The target is the antibiotic biosynthesis monooxygenase of Epibacterium ulvae.

Target sequence: MVKEAAIISLFPVEEFFGELLTLIESMLDKTRTFEGCEQACLMRSDDPAEVVIFTLWSSAEAYQTYVDWRIESGGLLTVQGMIEQDIKIKSYQVVA

Starting nanobody, numbered sequentially along the chain: EVQLVESGGGLVQAGGSLRLSCVASGITLSDEAMAWYRQPPGNERDWVATIFGGKTLYADSVKGRFTVSRDNAKNTLYLQMNSLEPEDTATYYCWDFEEEIWGQGTLVTVSS

Backbone model:
């Protein structure tokens, strides 16, 4: 079974960097319990400021089911006030 | 059960003011990160304002006209809207970040 990985990049408003991390971590609690989620990592870089979310899924279908669910609940729209650029999202098939 | 109930919407003339309320039940708002969003007719839901701890942040389109606040004794989030313009016409929703829930919305119509 080919696993799927997703990388999400967020570009925080400086004033809300810590608050964004806190809220994303809370959202990942639900992500980690979702069927097929194998790993979720919240990462940061300070120069330039960036928050990165890595998630690993048992299959592309598991990832797509999670994406559909997250969109229905409002998705990452709800962090708009804490970011200053459009969110970058890309998914990958795991080869090794 | 956690619920958010918005109220205070209505019809108002341009230049007027309204105060929206979002009453929470099932949670205590004092430490919650909360936001106001709005959905203009036929459009996507847009962010308006966020309150988290002692910090507030506003969309550029409402800065200086809108003020978010909360009253912990009443477990209520407020949005004070001044100098209303026709483009402020929308259904306004409150959002709780930790519970990841929306209220049902309250309609604001601004006429010229």
């Amino acid at each position: 079974m080919v696993k799927e990985a997703a990388i999400i990049s967020l570009f925080p408003v400086e004033e809300f960097f810590g608050e964004l991390l806190t809220l994303i971590e809370s959202m990942l609690d639900k992500t980690r319990t979702f069927e097929g989620c194998e790993q979720a990592c919240l990462m940061r870089s300070d120069d330039p400021a960036e928050v990165v979310i890595f998630t690993l899924w048992s299959s592309a279908e598991a990832y797509q089911t999670y994406v559909d669910w997250r969109i229905e609940s409002g998705g990452l729209l709800t962090v708009q006030g804490m970011i200053e650029q459009d969110i970058k999202i890309k998914s990958y098939q795991v080869v090794a | 059960e956690v619920q958010l109930v918005e109220s205070g919407g209505g019809l108002v003339q341009a230049g007027g003011s309204l105060r929206l309320s979002c009453v929470a039940s099932g949670i205590t708002l004092s430490d919650e990160a909360m936001a106001w969003y709005r959905q203009p007719p036929g459009n996507e839901r847009d962010w308006v304002a966020t309150i988290f701890g002692g910090k507030t942040l506003y969309a550029d389109s409402v800065k200086g006209r809108f003020t978010v606040s909360r009253d912990n004794a009443k477990n209520t989030l407020y949005l004070q809207m001044n100098s209303l313009e026709p483009e402020d016409t929308a259904t306004y929703y409150c959002w709780d970040f930790e519970e990841e829930i929306w209220g049902q919305g309250t309609l604001v119509t601004v006429s010229s």

All structures and binding changes here are computer predictions, not laboratory measurements.

## Candidate 1

The changes are p.Phe52Tyr + p.Thr56Val + p.Leu57Arg + p.Phe97Leu. In the binder's CDR2, Phe52 lies against target Glu19, Thr22 and Leu23, Thr56 grazes Phe16, and Leu57 meets Phe16 and Met82. In CDR3, Phe97 contacts target Leu23 and Thr78.

Computed binding goes up, making this the best design so far. Tyr52 rests on target Glu19 and Met82, Val56 has no lasting contact, and Leu97 keeps its predecessor's partners. Arg57 lies along target Val13 and Phe16 and hydrogen-bonds to the Gly81 backbone. Its long, polar-tipped chain may help, though no change is tested alone.

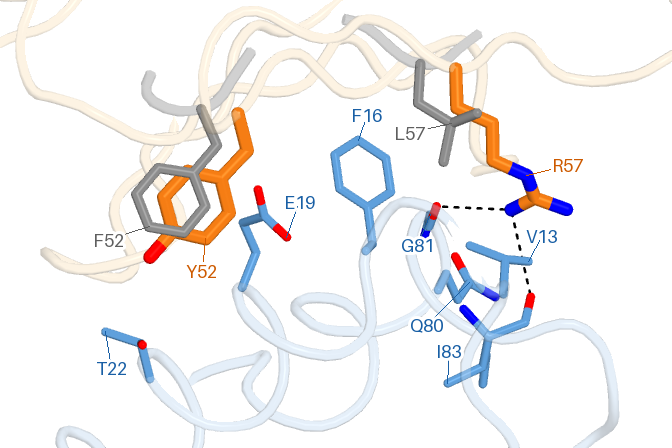
Changes p.Leu57Arg and p.Phe52Tyr near target Val13, Phe16, Glu19 and Gly81, with old side chains gray, new ones orange and target residues blue. Dashes in these pictures mark polar contacts in a single prediction; only those that persist from model to model count as bonds in the text.

## Candidate 2

Next comes p.Thr50Ser + p.Tyr52Gly + p.Arg57Tyr + p.Leu97Ile. Binder Thr50, in CDR2, brushes target Phe16 and Gly81, while the other positions hold the contacts just described.

Computed binding drops sharply, and no reliable binding mode emerges. Losing both the Tyr52 ring and the Arg57 hydrogen bond is a plausible cause.

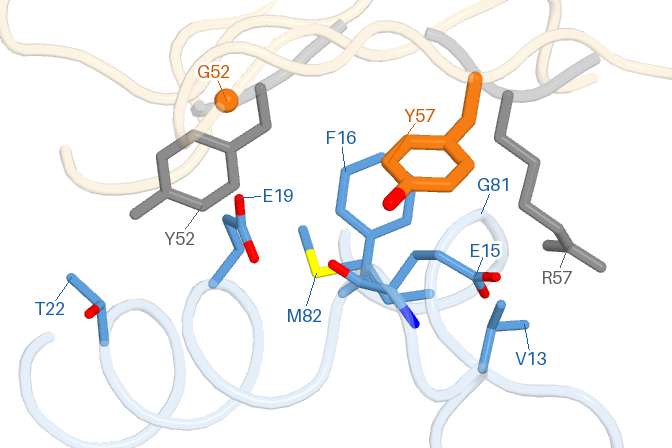
Changes p.Arg57Tyr and p.Tyr52Gly near target Phe16, Glu19 and Met82.

## Candidate 3

This candidate carries p.Thr50Val + p.Gly53His + p.Arg57Tyr + p.Leu97Val. Binder Gly53, in CDR2, only skims target Glu19, whereas Arg57 bonds to the target's Gly81 backbone.

The set is predicted to destabilize the complex severely, leaving the binder's placement uncertain. Tyrosine may be a poor substitute for arginine's flexible reach, or histidine may crowd the loop.

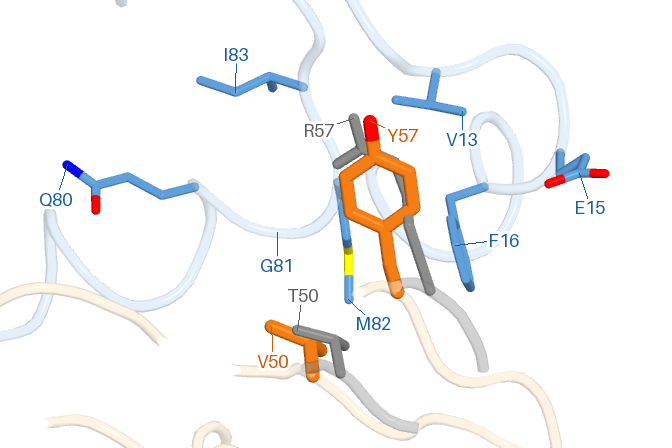
Changes p.Arg57Tyr and p.Thr50Val near target Val13, Phe16 and Gly81.

## Candidate 4

Here p.Tyr52Asn + p.Lys55Arg + p.Val56Trp + p.Arg57Lys all fall in CDR2. Binder Lys55 forms a salt bridge with target Glu19, hydrogen-bonds to the Glu15 backbone and leans on Phe16.

Computed binding falls steeply, with no trustworthy arrangement of the chains. Positions 55 and 57 stay positive, so charge alone seems insufficient, although the lost ring or bulky tryptophan could be responsible.

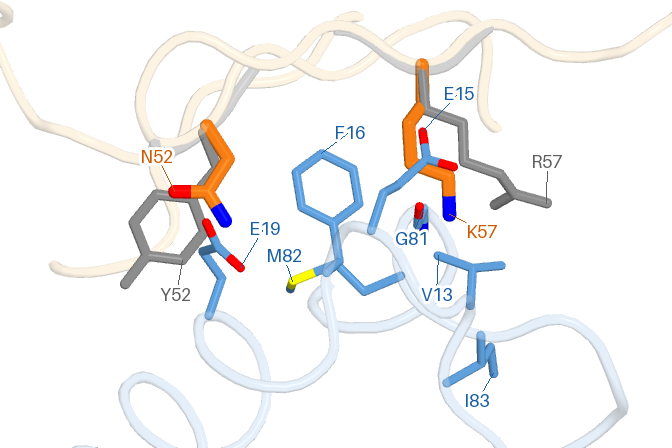
Changes p.Arg57Lys and p.Tyr52Asn, overlaid on the earlier design's pose, near target Phe16, Glu19 and Gly81.

## Candidate 5

The changes are p.Met34Leu + p.Val56Thr + p.Leu97Ala + p.Glu98Phe. Binder Met34 (CDR1) and Val56 have no lasting target contact. In CDR3, Leu97 meets target Leu23 and Thr78, and Glu98 grazes Leu23, Ser26 and Lys30.

Computed binding is essentially unchanged, and the changes are not kept. Phe98 settles on the target helix at Thr22, Leu23 and Ser26, while Ala97 reaches only Leu23. Leu34 stays off the target and Thr56 skims Phe16. Gains and losses may cancel.

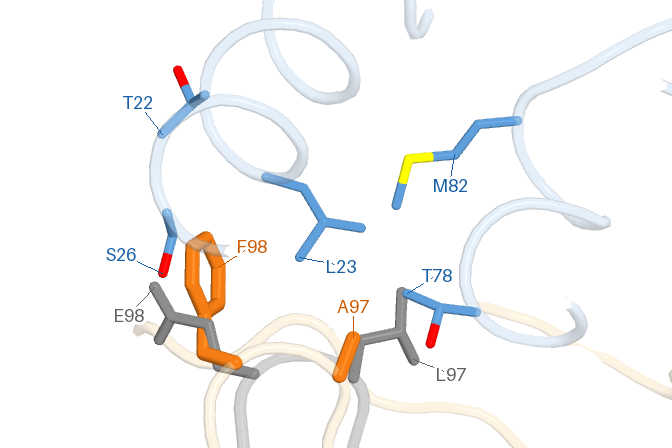
Changes p.Glu98Phe and p.Leu97Ala near target Thr22, Leu23, Ser26 and Thr78.

## Candidate 6

This one combines p.Thr50Leu + p.Arg57Gln + p.Leu97Gln + p.Glu100His. Binder Glu100, in CDR3, forms a salt bridge with target Arg70, and Leu97 sits against Leu23 and Thr78.

These changes are predicted to diminish binding greatly, and the model cannot place the binder with confidence. Removing the acid and putting a polar group beside the target's leucine could both hurt.

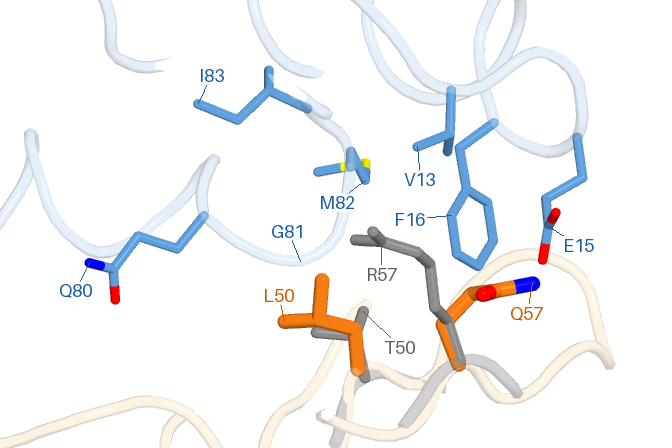
Changes p.Arg57Gln and p.Thr50Leu, overlaid on the earlier design's pose, near target Val13, Phe16 and Gly81.

## Candidate 7

In p.Gly53Phe + p.Lys55Arg + p.Leu97Val + p.Glu98Asn, the replaced Gly53 and Lys55 adjoin target Glu19, and Leu97 and Glu98 adjoin Leu23.

A large destabilization of the complex is predicted, without a dependable structure. A ring in place of glycine may distort CDR2, or arginine may fit lysine's site poorly.

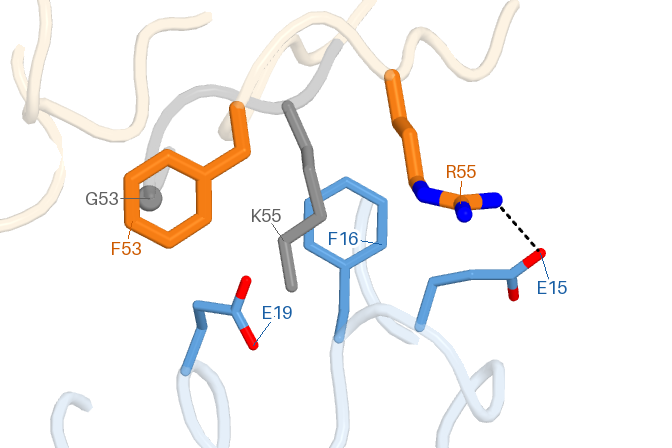
Changes p.Lys55Arg and p.Gly53Phe near target Glu15, Phe16 and Glu19.

## Candidate 8

The single change p.Lys55His replaces the binder's link to target Glu15, Phe16 and Glu19.

Computed binding goes far down, and no convincing complex forms. Histidine is shorter and mostly neutral, so it probably cannot reproduce the salt bridge and backbone hydrogen bond.

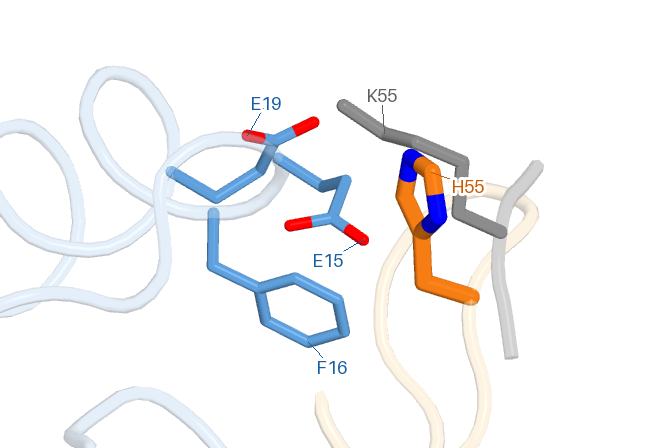
Change p.Lys55His near target Glu15, Phe16 and Glu19.

## Candidate 9

Next is p.Gly53Ala + p.Arg57Thr + p.Glu98Gln + p.Glu100Asp. Binder Gly53 and Glu98 touch the target only lightly, whereas Arg57 bonds to target Gly81 and Glu100 pairs with Arg70.

The combination is predicted to diminish binding markedly, with the docking unresolved. Threonine and aspartate may be too short to reach those partners.

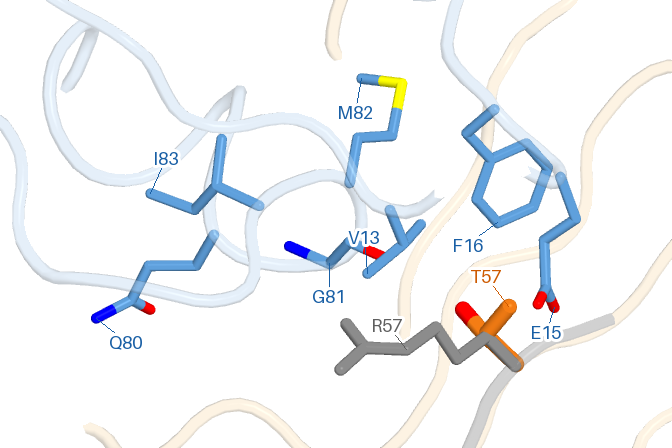
Change p.Arg57Thr, overlaid on the earlier design's pose, near target Val13, Phe16 and Gly81.

## Candidate 10

With p.Tyr52His + p.Glu100Thr, the binder exchanges the ring on target Glu19 and Met82 and the acid facing Arg70.

Computed binding declines heavily, and the binder's position becomes uncertain. Either the smaller, more polar ring or the missing charge could account for it.

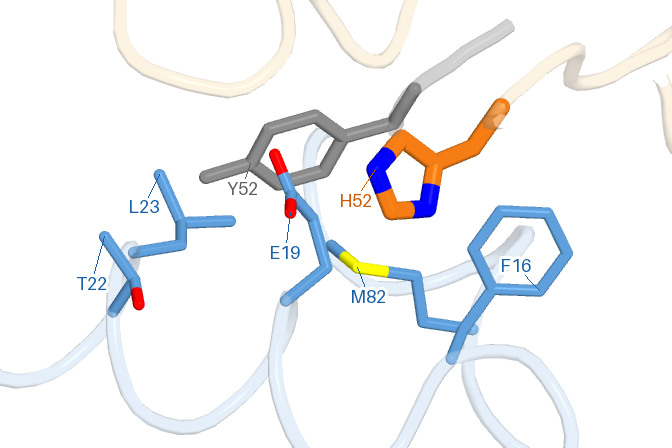
Change p.Tyr52His near target Phe16, Glu19 and Met82.

## Candidate 11

Alone, p.Lys55Ile puts a branched hydrophobic residue where lysine bonds to target Glu15 and Glu19.

It is predicted to destabilize the complex strongly. Ile55 still touches target Glu15 and Phe16, but the salt bridge and hydrogen bond disappear. Together with candidate 8, this suggests that lysine's charged tip matters more than its packing.

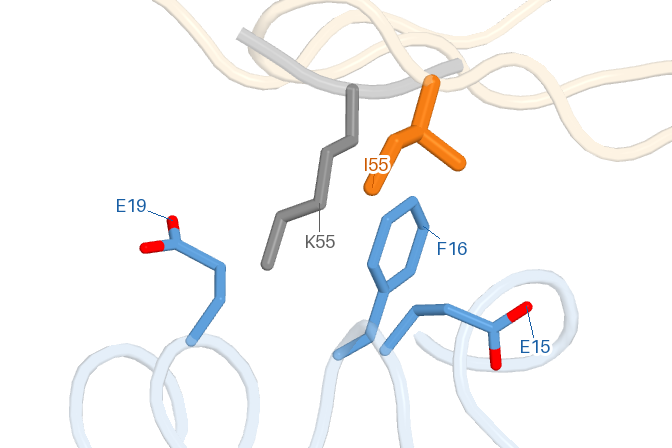
Change p.Lys55Ile near target Glu15, Phe16 and Glu19.

## Candidate 12

The set p.Tyr52His + p.Lys55His + p.Arg57Met + p.Leu97Thr alters the main CDR2 contacts around target Phe16 and Glu19, plus the CDR3 contact with Leu23 and Thr78.

Computed binding plunges, and no credible binding mode remains. Histidine at 55 does this by itself in candidate 8, so little can be inferred about the rest.

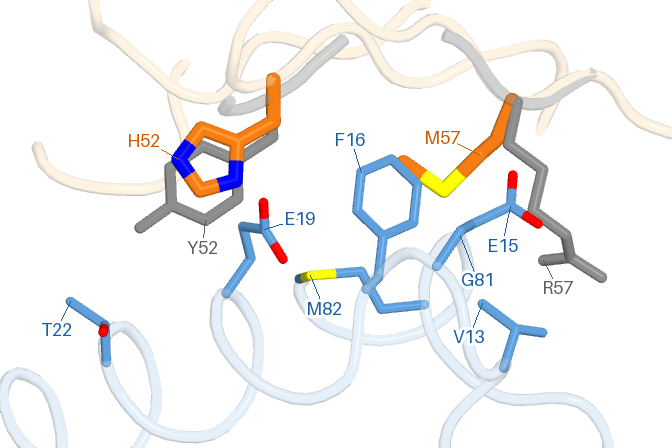
Changes p.Arg57Met and p.Tyr52His, overlaid on the earlier design's pose, near target Phe16, Glu19 and Met82.

## Candidate 13

The pair p.Thr50Val + p.Glu98Phe replaces light contacts: binder Thr50 with target Phe16 and Gly81, and Glu98 with Leu23, Ser26 and Lys30.

It is predicted to boost binding substantially and becomes the best design so far. Val50 now sits firmly against target Phe16 and Gly81, and Phe98 covers Thr22, Leu23 and Ser26. Binder Tyr52 gains a hydrogen bond to the target's Glu19 backbone, while Leu97 leaves Thr78. Burying more nonpolar surface likely helps, but the credit cannot be divided. Companion changes may have masked a benefit in candidates 3 and 5.

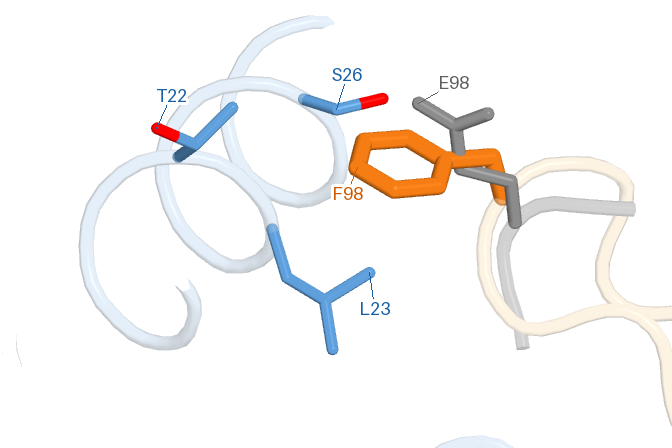
Change p.Glu98Phe near target Thr22, Leu23 and Ser26.

## Candidate 14

In p.Tyr52Thr + p.Phe98Tyr, two binder rings are replaced. Tyr52 contacts target Phe16, Glu19 and Met82, and Phe98 lies on Thr22, Leu23 and Ser26.

Computed binding goes down. Thr52 keeps the same neighbors but lacks the hydrogen bond to target Glu19, and Tyr98 makes no lasting contact. The added hydroxyl may suit that helix face poorly, though either change could be responsible.

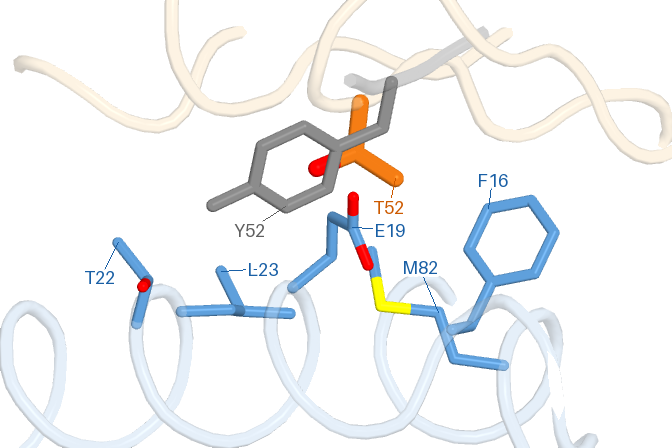
Change p.Tyr52Thr near target Phe16, Glu19 and Met82.

## Candidate 15

The lone change is p.Trp95Tyr, in CDR3, where tryptophan rests on target Thr78 and hydrogen-bonds to it.

This is predicted to stabilize the complex, giving a new best design so far. Tyr95 still touches Thr78, without the hydrogen bond. Binder framework residue Tyr37 gains a bond to the Thr78 backbone, and Glu100 meets target Lys30. The smaller ring may let its neighbors settle closer.

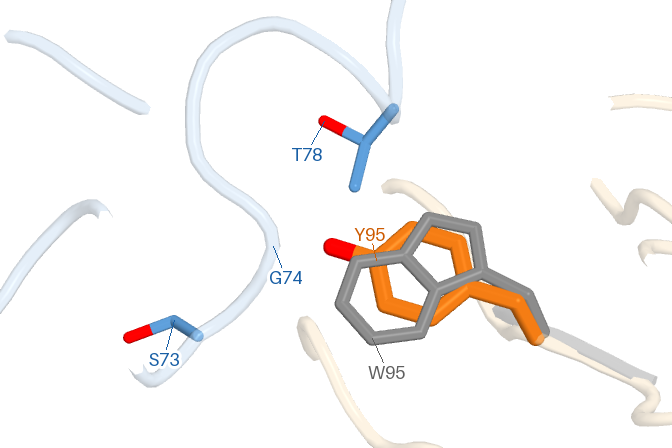
Change p.Trp95Tyr near target Ser73, Gly74 and Thr78.

## Candidate 16

The changes are p.Lys55Ser + p.Leu97Phe + p.Phe98Ser + p.Glu99Asp. Binder Lys55 bonds to target Glu15 and Glu19. In CDR3, Leu97 meets target Leu23, Phe98 covers the adjoining helix face, and Glu99 grazes Lys30.

Computed binding drops a long way, and the changes are discarded. Phe97 reaches target Leu23, Thr78 and Met82, but Ser55 loses lysine's polar bonds, Ser98 only skims Leu23, and Asp99 has no lasting contact. The losses at 55 and 98 probably outweigh any gain.

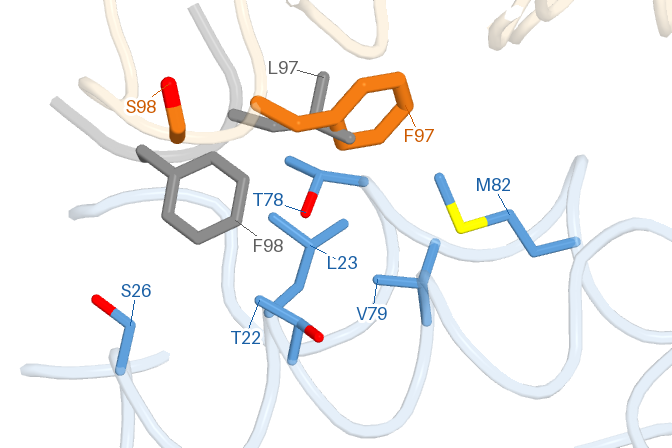
Changes p.Leu97Phe and p.Phe98Ser near target Leu23, Ser26, Thr78 and Met82.

## The final design

Candidate 15 is the overall best, with a confidently modelled interface and far higher computed binding than the start. It carries p.Thr50Val + p.Phe52Tyr + p.Thr56Val + p.Leu57Arg + p.Trp95Tyr + p.Phe97Leu + p.Glu98Phe.

Final sequence: EVQLVESGGGLVQAGGSLRLSCVASGITLSDEAMAWYRQPPGNERDWVAVIYGGKVRYADSVKGRFTVSRDNAKNTLYLQMNSLEPEDTATYYCYDLFEEIWGQGTLVTVSS

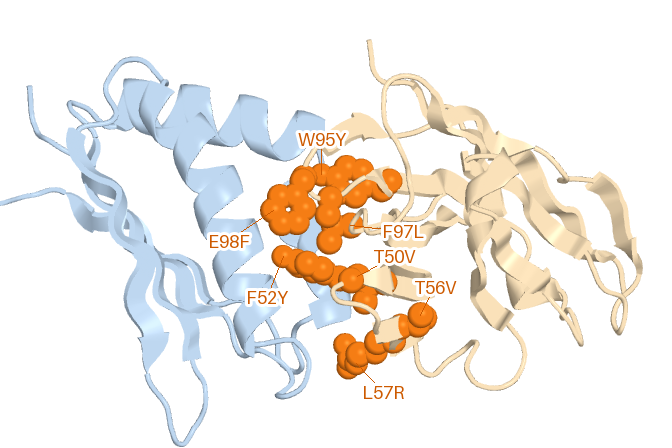
The whole final complex, with the target pale blue, the binder pale orange and side chains that differ from the start as orange spheres.

## What this target wants

In CDR2, the predictions favor lysine at 55, bonding to target Glu19 and the Glu15 backbone. They also favor Val50 and Tyr52 around target Phe16, and the long Arg57 reaching the Gly81 and Ile83 backbone.

In CDR3, they favor nonpolar Leu97 and Phe98 on the target helix around Leu23, tyrosine over tryptophan at 95 beside Thr78, and acidic Glu100 facing Lys30 and Arg70. Framework residues Tyr37 and Trp47, never varied, hold target Leu77, Thr78, Gly81 and Gln80.

Only the preferences at 55 and 95 rest on single changes. The predictions argue most clearly against replacing Lys55 and, more tentatively, against enlarging Gly53, shrinking Tyr52, replacing Arg57 or Glu100, or making position 98 polar.